Q: The target is a PilZ domain-containing protein: MESSQHHLVDDNTERRVMSRIDAVLRINYQVIPDDVALNDPYDSHFVLPRYFLLLAELDQFDHAFRYELEQLNEKDQQIARILSLFNQKLNLITGSFYDNIVQSLLPVPEQVNFSENGLSFFSTQDLNEGTYIHITLSHPENFFHIAATAQVAYSTAEEHGKFRIGAYFITINPQDRAKLADSIQLSDNNQS

The starting design is a 63-residue minibinder: SPQEENEEAFIRLSRAHMRISTASLRWGKKGLKDPEAREEFLRAYREYIEAVERAQEARERAQ

Computed backbone of the complex, before any changes:
Amino acid sequence: MESSQHHLVDDNTERRVMSRIDAVLRINYQVIPDDVALNDPYDSHFVLPRYFLLLAELDQFDHAFRYELEQLNEKDQQIARILSLFNQKLNLITGSFYDNIVQSLLPVPEQVNFSENGLSFFSTQDLNEGTYIHITLSHPENFFHIAATAQVAYSTAEEHGKFRIGAYFITINPQDRAKLADSIQLSDNNQS
Amino acid sequence: SPQEENEEAFIRLSRAHMRISTASLRWGKKGLKDPEAREEFLRAYREYIEAVERAQEARERAQ
């Protein structure tokens, strides 16, 4: 307790590690063998849901396109404005089909509790402690995608034939972990 | 199945969306003055419109 920043660093570190939030997300998981649990969650050994790949491609493209518009805006503001309006019209047209497809392709959104280090969710299956799973999380509005491998820590029977499954991440890339941290930070700010 | 066709049509639309966006940006970076970039954009635009029409038809068949 000697640093003048001790309480700020400890508070941020403790809150980030210990903090959990509830969110309504589209979750998909698959039981996996232990010998792939350390693989990159995006590795071809895992079958990512088709909707997840499409979402990742569209989100990555839109971010790259907006970055290019910002660069163009420094050179030719009028052309950049025209292309921005065009891009908005394209997003509206394509988006009208996206909403329809999302309802038919994606799992129904469910309440998921998560931290930077793990998650809990409800399942109709009782998963044994120690089971390895591959997980994808998708948020329709505020999340692009998260993929991870995890190990089941507990399964608790709940009402209506459901089980609350708790799992700790084994492999999650730094960008996806940062997205979880950002979501927790945003939720904490909204609660203040 | 009609649902699978609807999904495939949307994937094709998503690809055409990215192609027309890219072509528009290339044309815009050249001040909207390059004839080759303009022709690339016009081709991508026609492909996008066709993809929209196919997606609409597939959506109707899936309903």
């Amino acid at each position: 307790m000697e640093s003048s920043q001790h309480h700020l660093v400890d508070d941020n570190t403790e809150r980030r590690v210990m903090s959990r939030i509830d969110a309504v997300l589209r979750i998909n998981y698959q039981v996996i063998p232990d010998d792939v649990a350390l693989n990159d969650p995006y590795d071809s050994h895992f079958v990512l849901p088709r909707y997840f790949l499409l979402l990742a491609e569209l989100d990555q493209f839109d971010h790259a396109f907006r970055y290019e518009l910002e660069q163009l805006n420094e050179k030719d503001q009028q052309i950049a404005r025209i292309l921005s309006l065009f891009n908005q019209k394209l997003n509206l047209i394509t988006g009208s089909f996206y909403d329809n497809i999302v309802q038919s392709l994606l799992p129904v959104p469910e309440q998921v509790n998560f931290s930077e280090n793990g998650l809990s969710f409800f399942s109709t299956q009782d998963l044994n402690e120690g089971t390895y799973i591959h997980i994808t999380l998708s948020h329709p509005e505020n999340f692009f995608h998260i993929a991870a491998t995890a190990q089941v820590a507990y399964s608790t029977a709940e009402e209506h034939g459901k089980f609350r499954i708790g799992a700790y991440f084994i492999t999650i890339n730094p960008q996806d972990r940062a997205k979880l941290a950002d979501s927790i930070q945003l939720s904490d700010n909204n609660q203040s | 199945s009609p649902q699978e066709e609807n999904e495939e049509a949307f994937i094709r639309l998503s690809r055409a969306h990215m192609r027309i966006s890219t072509a528009s940006l290339r044309w815009g970076k050249k001040g909207l003055k390059d004839p080759e970039a303009r022709e690339e954009f016009l081709r991508a635009y026609r492909e996008y419109i066709e993809a929209v029409e196919r997606a609409q038809e597939a959506r109707e068949r899936a309903q």

Where do they meet?

A: The binder's two helices lie against a largely hydrophobic, helical target surface, running from L54, F97 and I101 past L90 and T94 to F65 and F86, with R50 and E68 at its edges. All structures and binding effects here are computed, not measured.

Q: What does E7→F/F10→W do? Binder E7 forms a salt bridge with target R50, and F10 rests on target L54, F97, Y98 and I101.

A: Computed binding holds steady, so the start remains the running best. F7 lies against target R50 and Y51, and W10 adds L55. Binder E4 and E8 now pair with R50, perhaps replacing the lost bridge.

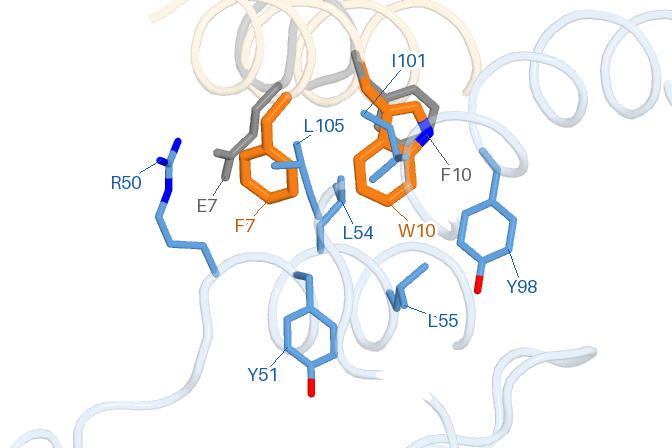
E7→F/F10→W near target R50, Y51 and L55, with old side chains gray, new ones orange and target residues blue. The close-ups each come from a single predicted structure, whose polar contacts are dashed; the text goes by what most predictions agree on, which may be fewer bonds.

Q: And H17→A/Y48→F/R59→L? Binder H17 hydrogen-bonds to target N91 and T94, Y48 to T94, and R59 to the S96 backbone.

A: This mutant is predicted to bind more weakly. All those bonds vanish, though L59 touches target N100 and I101. Leaving T94 without its polar partners is a plausible cause.

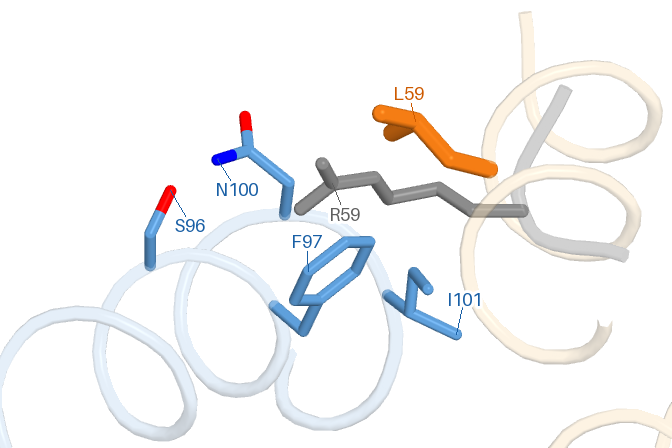
R59→L beside target S96, F97, N100 and I101.

Q: What about L25→M/A55→Y/R59→Q? L25 touches target F65 and E68, while A55 and R59 both meet F97.

A: Computed binding is essentially unchanged. M25 extends to target L69 and L83, and Y55 bonds to the F97 backbone, but Q59 only grazes N100. Gains and losses may cancel.

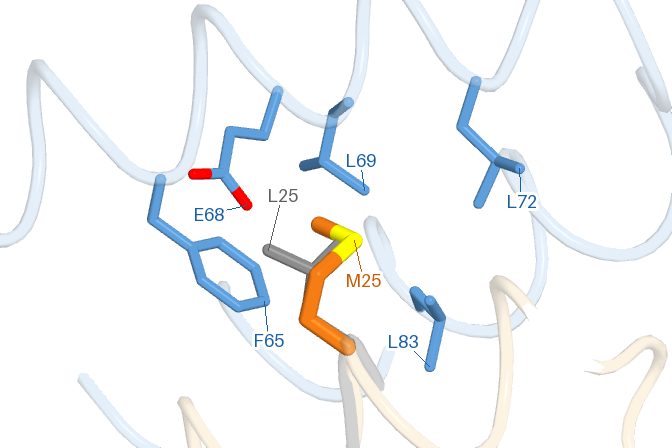
L25→M among target F65, E68, L69 and L83.

Q: Suppose H17→A/A55→L, changing the partner of target N91 and T94 and a neighbor of F97?

A: Computed binding goes down sharply. L55 adds target I101, but A17 retains only L90. The histidine's hydrogen bonds, which alanine cannot make, probably matter, although neither mutant isolates that swap.

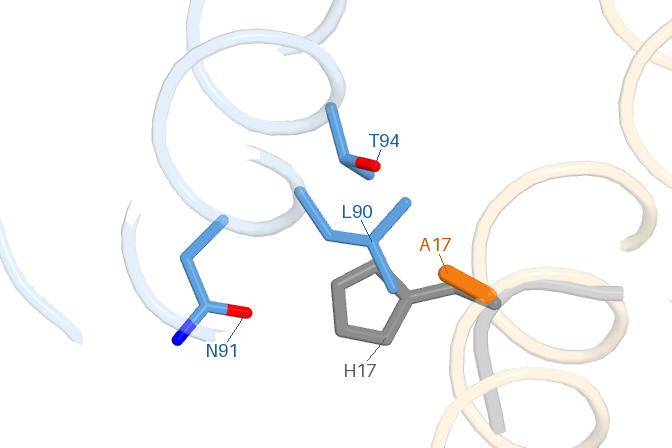
H17→A facing target L90, N91 and T94.

Q: How does F10→L/I20→V fare? F10 sits on target L54, F97, Y98 and I101, and I20 on F86 and L90.

A: It is predicted to bind more tightly and becomes the running best, carrying both swaps forward. L10 keeps target Y98 and I101, and V20 keeps its partners. Binder S14 gains a hydrogen bond to target Y98, and H17 reaches L58. Smaller side chains may let the helix settle better.

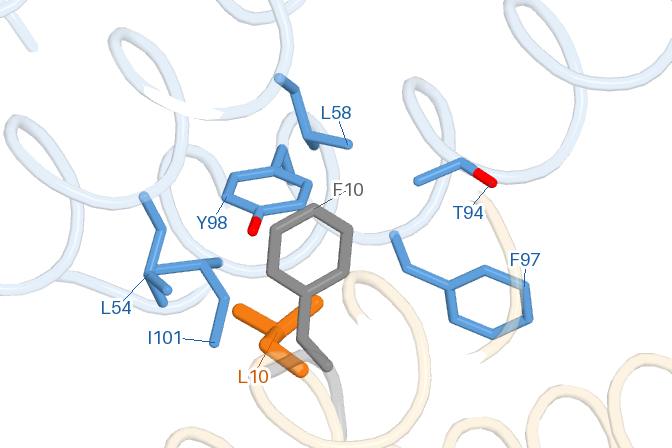
F10→L near target L54, F97, Y98 and I101.

Q: Next, L10→A/K29→R? L10 touches target Y98 and I101, and K29 forms a salt bridge with E68.

A: A large drop in computed binding follows. The binder adopts another pose, where A10 has no stable contact and R29 meets target Y42, Q60 and D176. Alanine may be too small to anchor the helix, though arginine could share the blame.

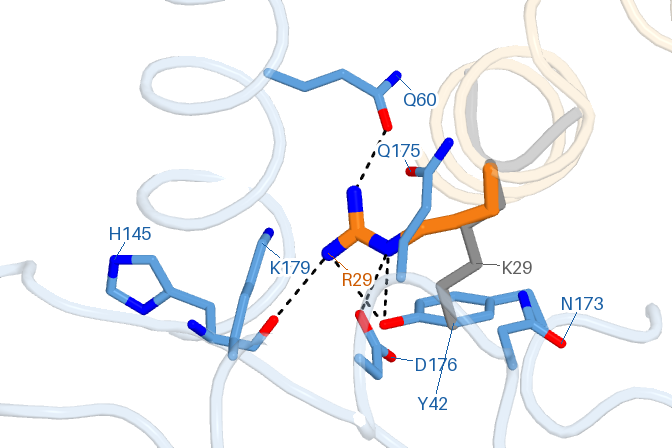
K29→R with the binders superimposed, near target Y42, Q60 and D176.

Q: What happens with L25→V/R59→E? L25 lies on target F65 and E68, and R59 now on N100.

A: Computed binding goes down. E59 hydrogen-bonds to target N100, while V25 keeps only F65. Valine is shorter and less suited to helices than leucine or methionine, which could explain it.

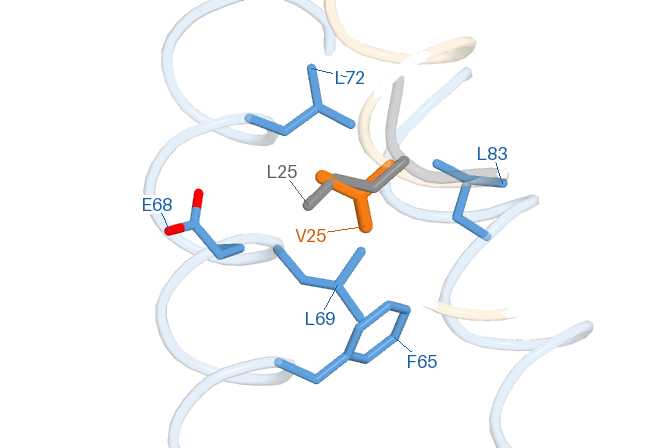
L25→V beside target F65 and E68.

Q: And A55→I/R59→W, where the old residues touch target F97 and N100 respectively?

A: Predicted binding stays about level, so the running best stands. Both new side chains reach target I101, but binder L13 loses F97. Extra bulk here seems to bring no net benefit.

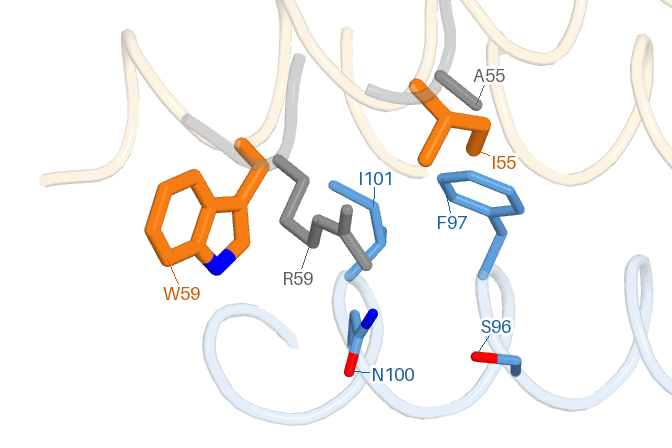
A55→I/R59→W near target F97, N100 and I101.

Q: How about L25→H/Y48→I? L25 contacts target F65 and E68; Y48 lies on L90 and I93 and bonds to T94.

A: The mutant is predicted to bind much more weakly, with no reliable placement on the target. Contacts therefore cannot explain it, but isoleucine lacks tyrosine's hydroxyl, and histidine is more polar than leucine.

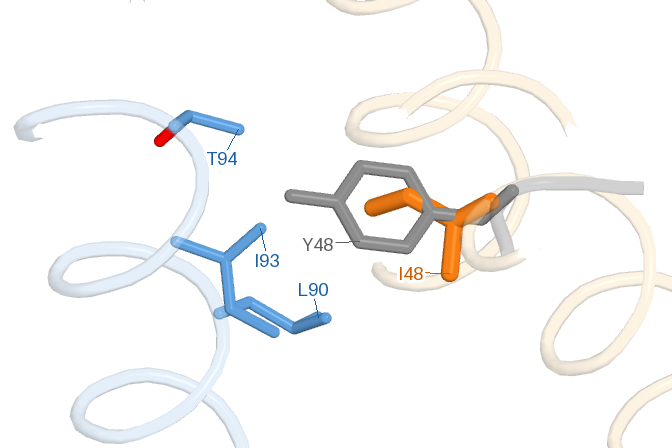
Y48→I with target L90, I93 and T94.

Q: What of F41→L/Y48→W? F41 leans on target F86, and Y48 on L90, I93 and T94.

A: Computed binding goes down steeply. L41 makes no lasting target contact, and W48 keeps L90 and I93 without bonding to T94. Both the ring against F86 and the tyrosine hydroxyl may be needed.

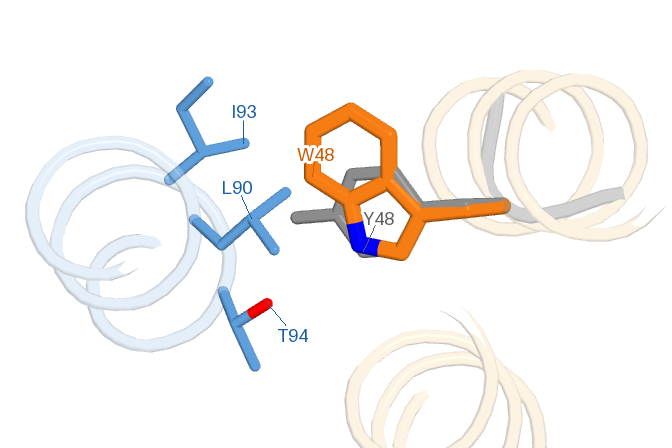
Y48→W against target L90, I93 and T94.

Q: Then E7→Q/K29→P? E7 now only brushes target R50, while K29 pairs with E68.

A: Far weaker binding is predicted, and no dependable pose emerges. Proline removes the charge and tends to disrupt helices, making it the likelier culprit.

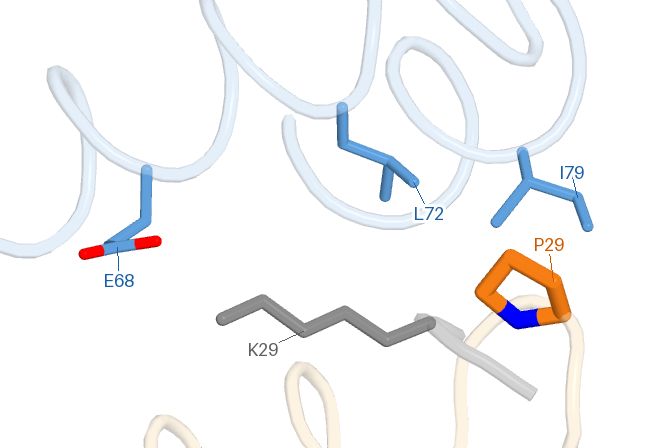
K29→P, overlaid on the earlier design's pose, near target E68, L72 and I79.

Q: What comes of N6→G/L13→F/Y48→R? N6 touches target I101, L13 touches T94 and F97, and Y48 spans L90, I93 and T94.

A: Computed binding falls a long way. G6 hardly reaches target L105, F13 keeps only F97, and R48 only L90. Binder H17 also loses its bond to N91. Arginine probably suits this hydrophobic patch poorly, and glycine may loosen the helix.

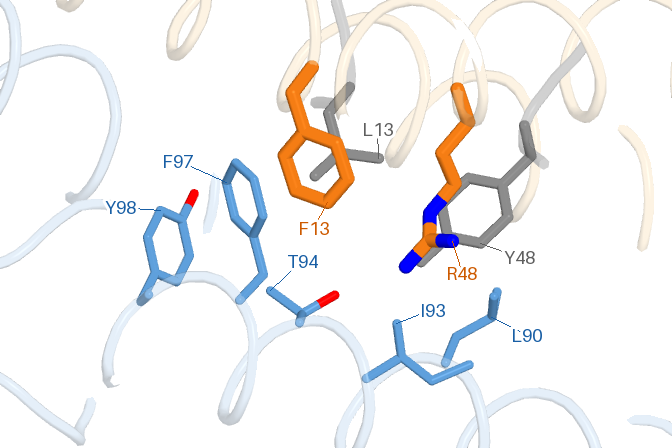
L13→F/Y48→R near target L90, I93, T94 and F97.

Q: And L10→W/I11→M? L10 rests on target Y98 and I101, and I11 on L54.

A: The prediction is weaker binding. W10 adds target L54, L55, L58 and F97, and M11 adds R50, yet binder H17 loses L58. The wider contacts do not explain the decline; tryptophan, which brought no gain alongside F7 either, may prop the helix away.

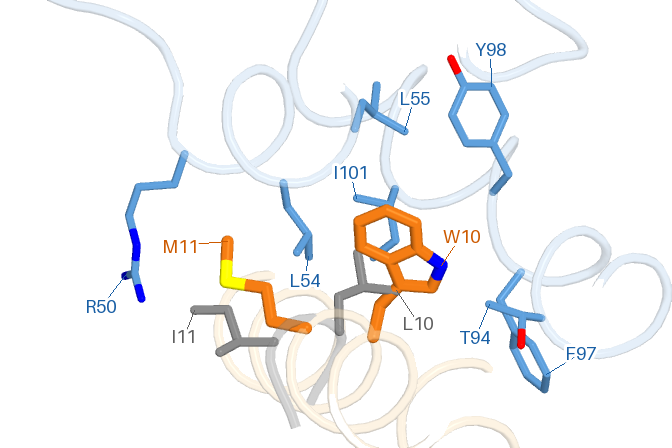
L10→W/I11→M near target R50, L54, L55 and Y98.

Q: What does L13→I/V52→F/R59→S give? L13 touches target T94 and F97, V52 touches F97, and R59 touches N100.

A: Computed binding goes up, and all these swaps enter the running best. F52 spans target I93 and F97, I13 keeps F97, and S59 scarcely meets N100. Binder Y48 adds a bond to the T94 backbone. The new ring may fill the hydrophobic patch better, but its contribution is not isolated.

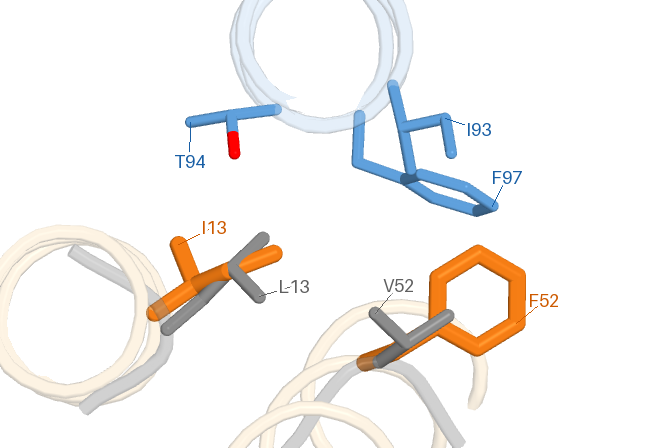
L13→I/V52→F beside target I93, T94 and F97.

Q: How does E7→A/M18→D/K29→E turn out? E7 skims target R50, M18 lies on E57 and F61, and K29 pairs with E68.

A: It is predicted to bind far more weakly, and its position is uncertain. Repulsion is plausible, since the new acids would face target E57 and E68.

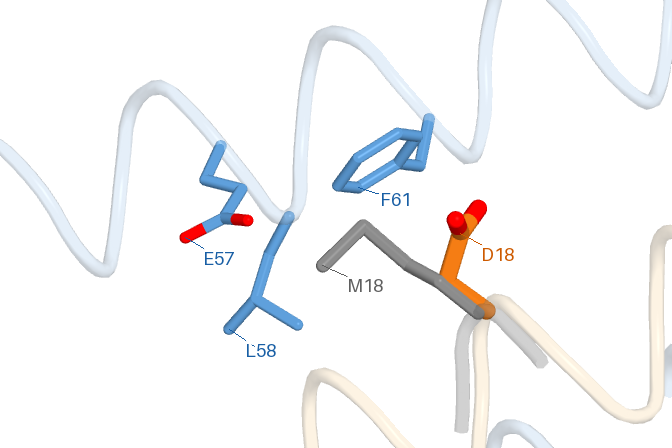
M18→D near target E57, L58 and F61.

Q: Which design is best overall?

A: The one carrying F10→L/L13→I/I20→V/V52→F/R59→S, which has a confidently modelled interface and is predicted to bind more tightly than the start: SPQEENEEALIRISRAHMRVSTASLRWGKKGLKDPEAREEFLRAYREYIEAFERAQEASERAQ

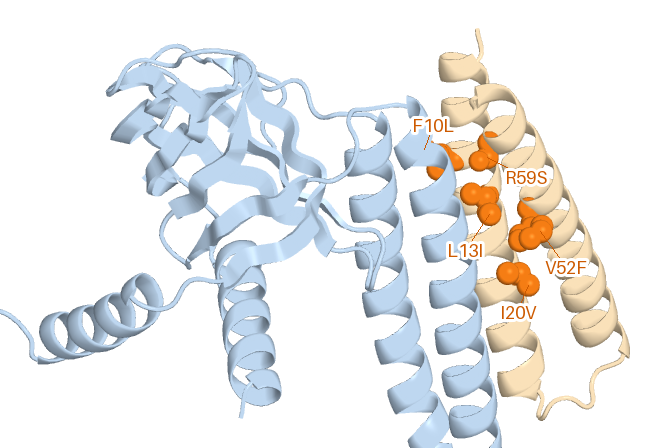
The final complex, target pale blue and binder pale orange, with side chains that differ from the start as orange spheres.

Q: What does this target want from a binder?

A: The predictions favor a hydrophobic face with a polar center: binder H17 bonding to target N91 and T94, and Y48 bonding to T94 while covering L90 and I93. Around these, they favor a medium aliphatic residue at binder position 10 against target Y98 and I101, small V20 on L90, and aromatic rings at 41 against F86 and at 52 against I93 and F97. Further along, they favor M18 on target F61, leucine or methionine at 25, and K29 opposite E68.

Swaps always came in groups, so individual roles are inferred. Added bulk at binder position 55 shows no predicted gain, and R59 seems dispensable. The predictions argue against alanine at 10 or 17, replacing Y48 or K29, glycine or proline within the first helix, and acids facing target E57 or E68.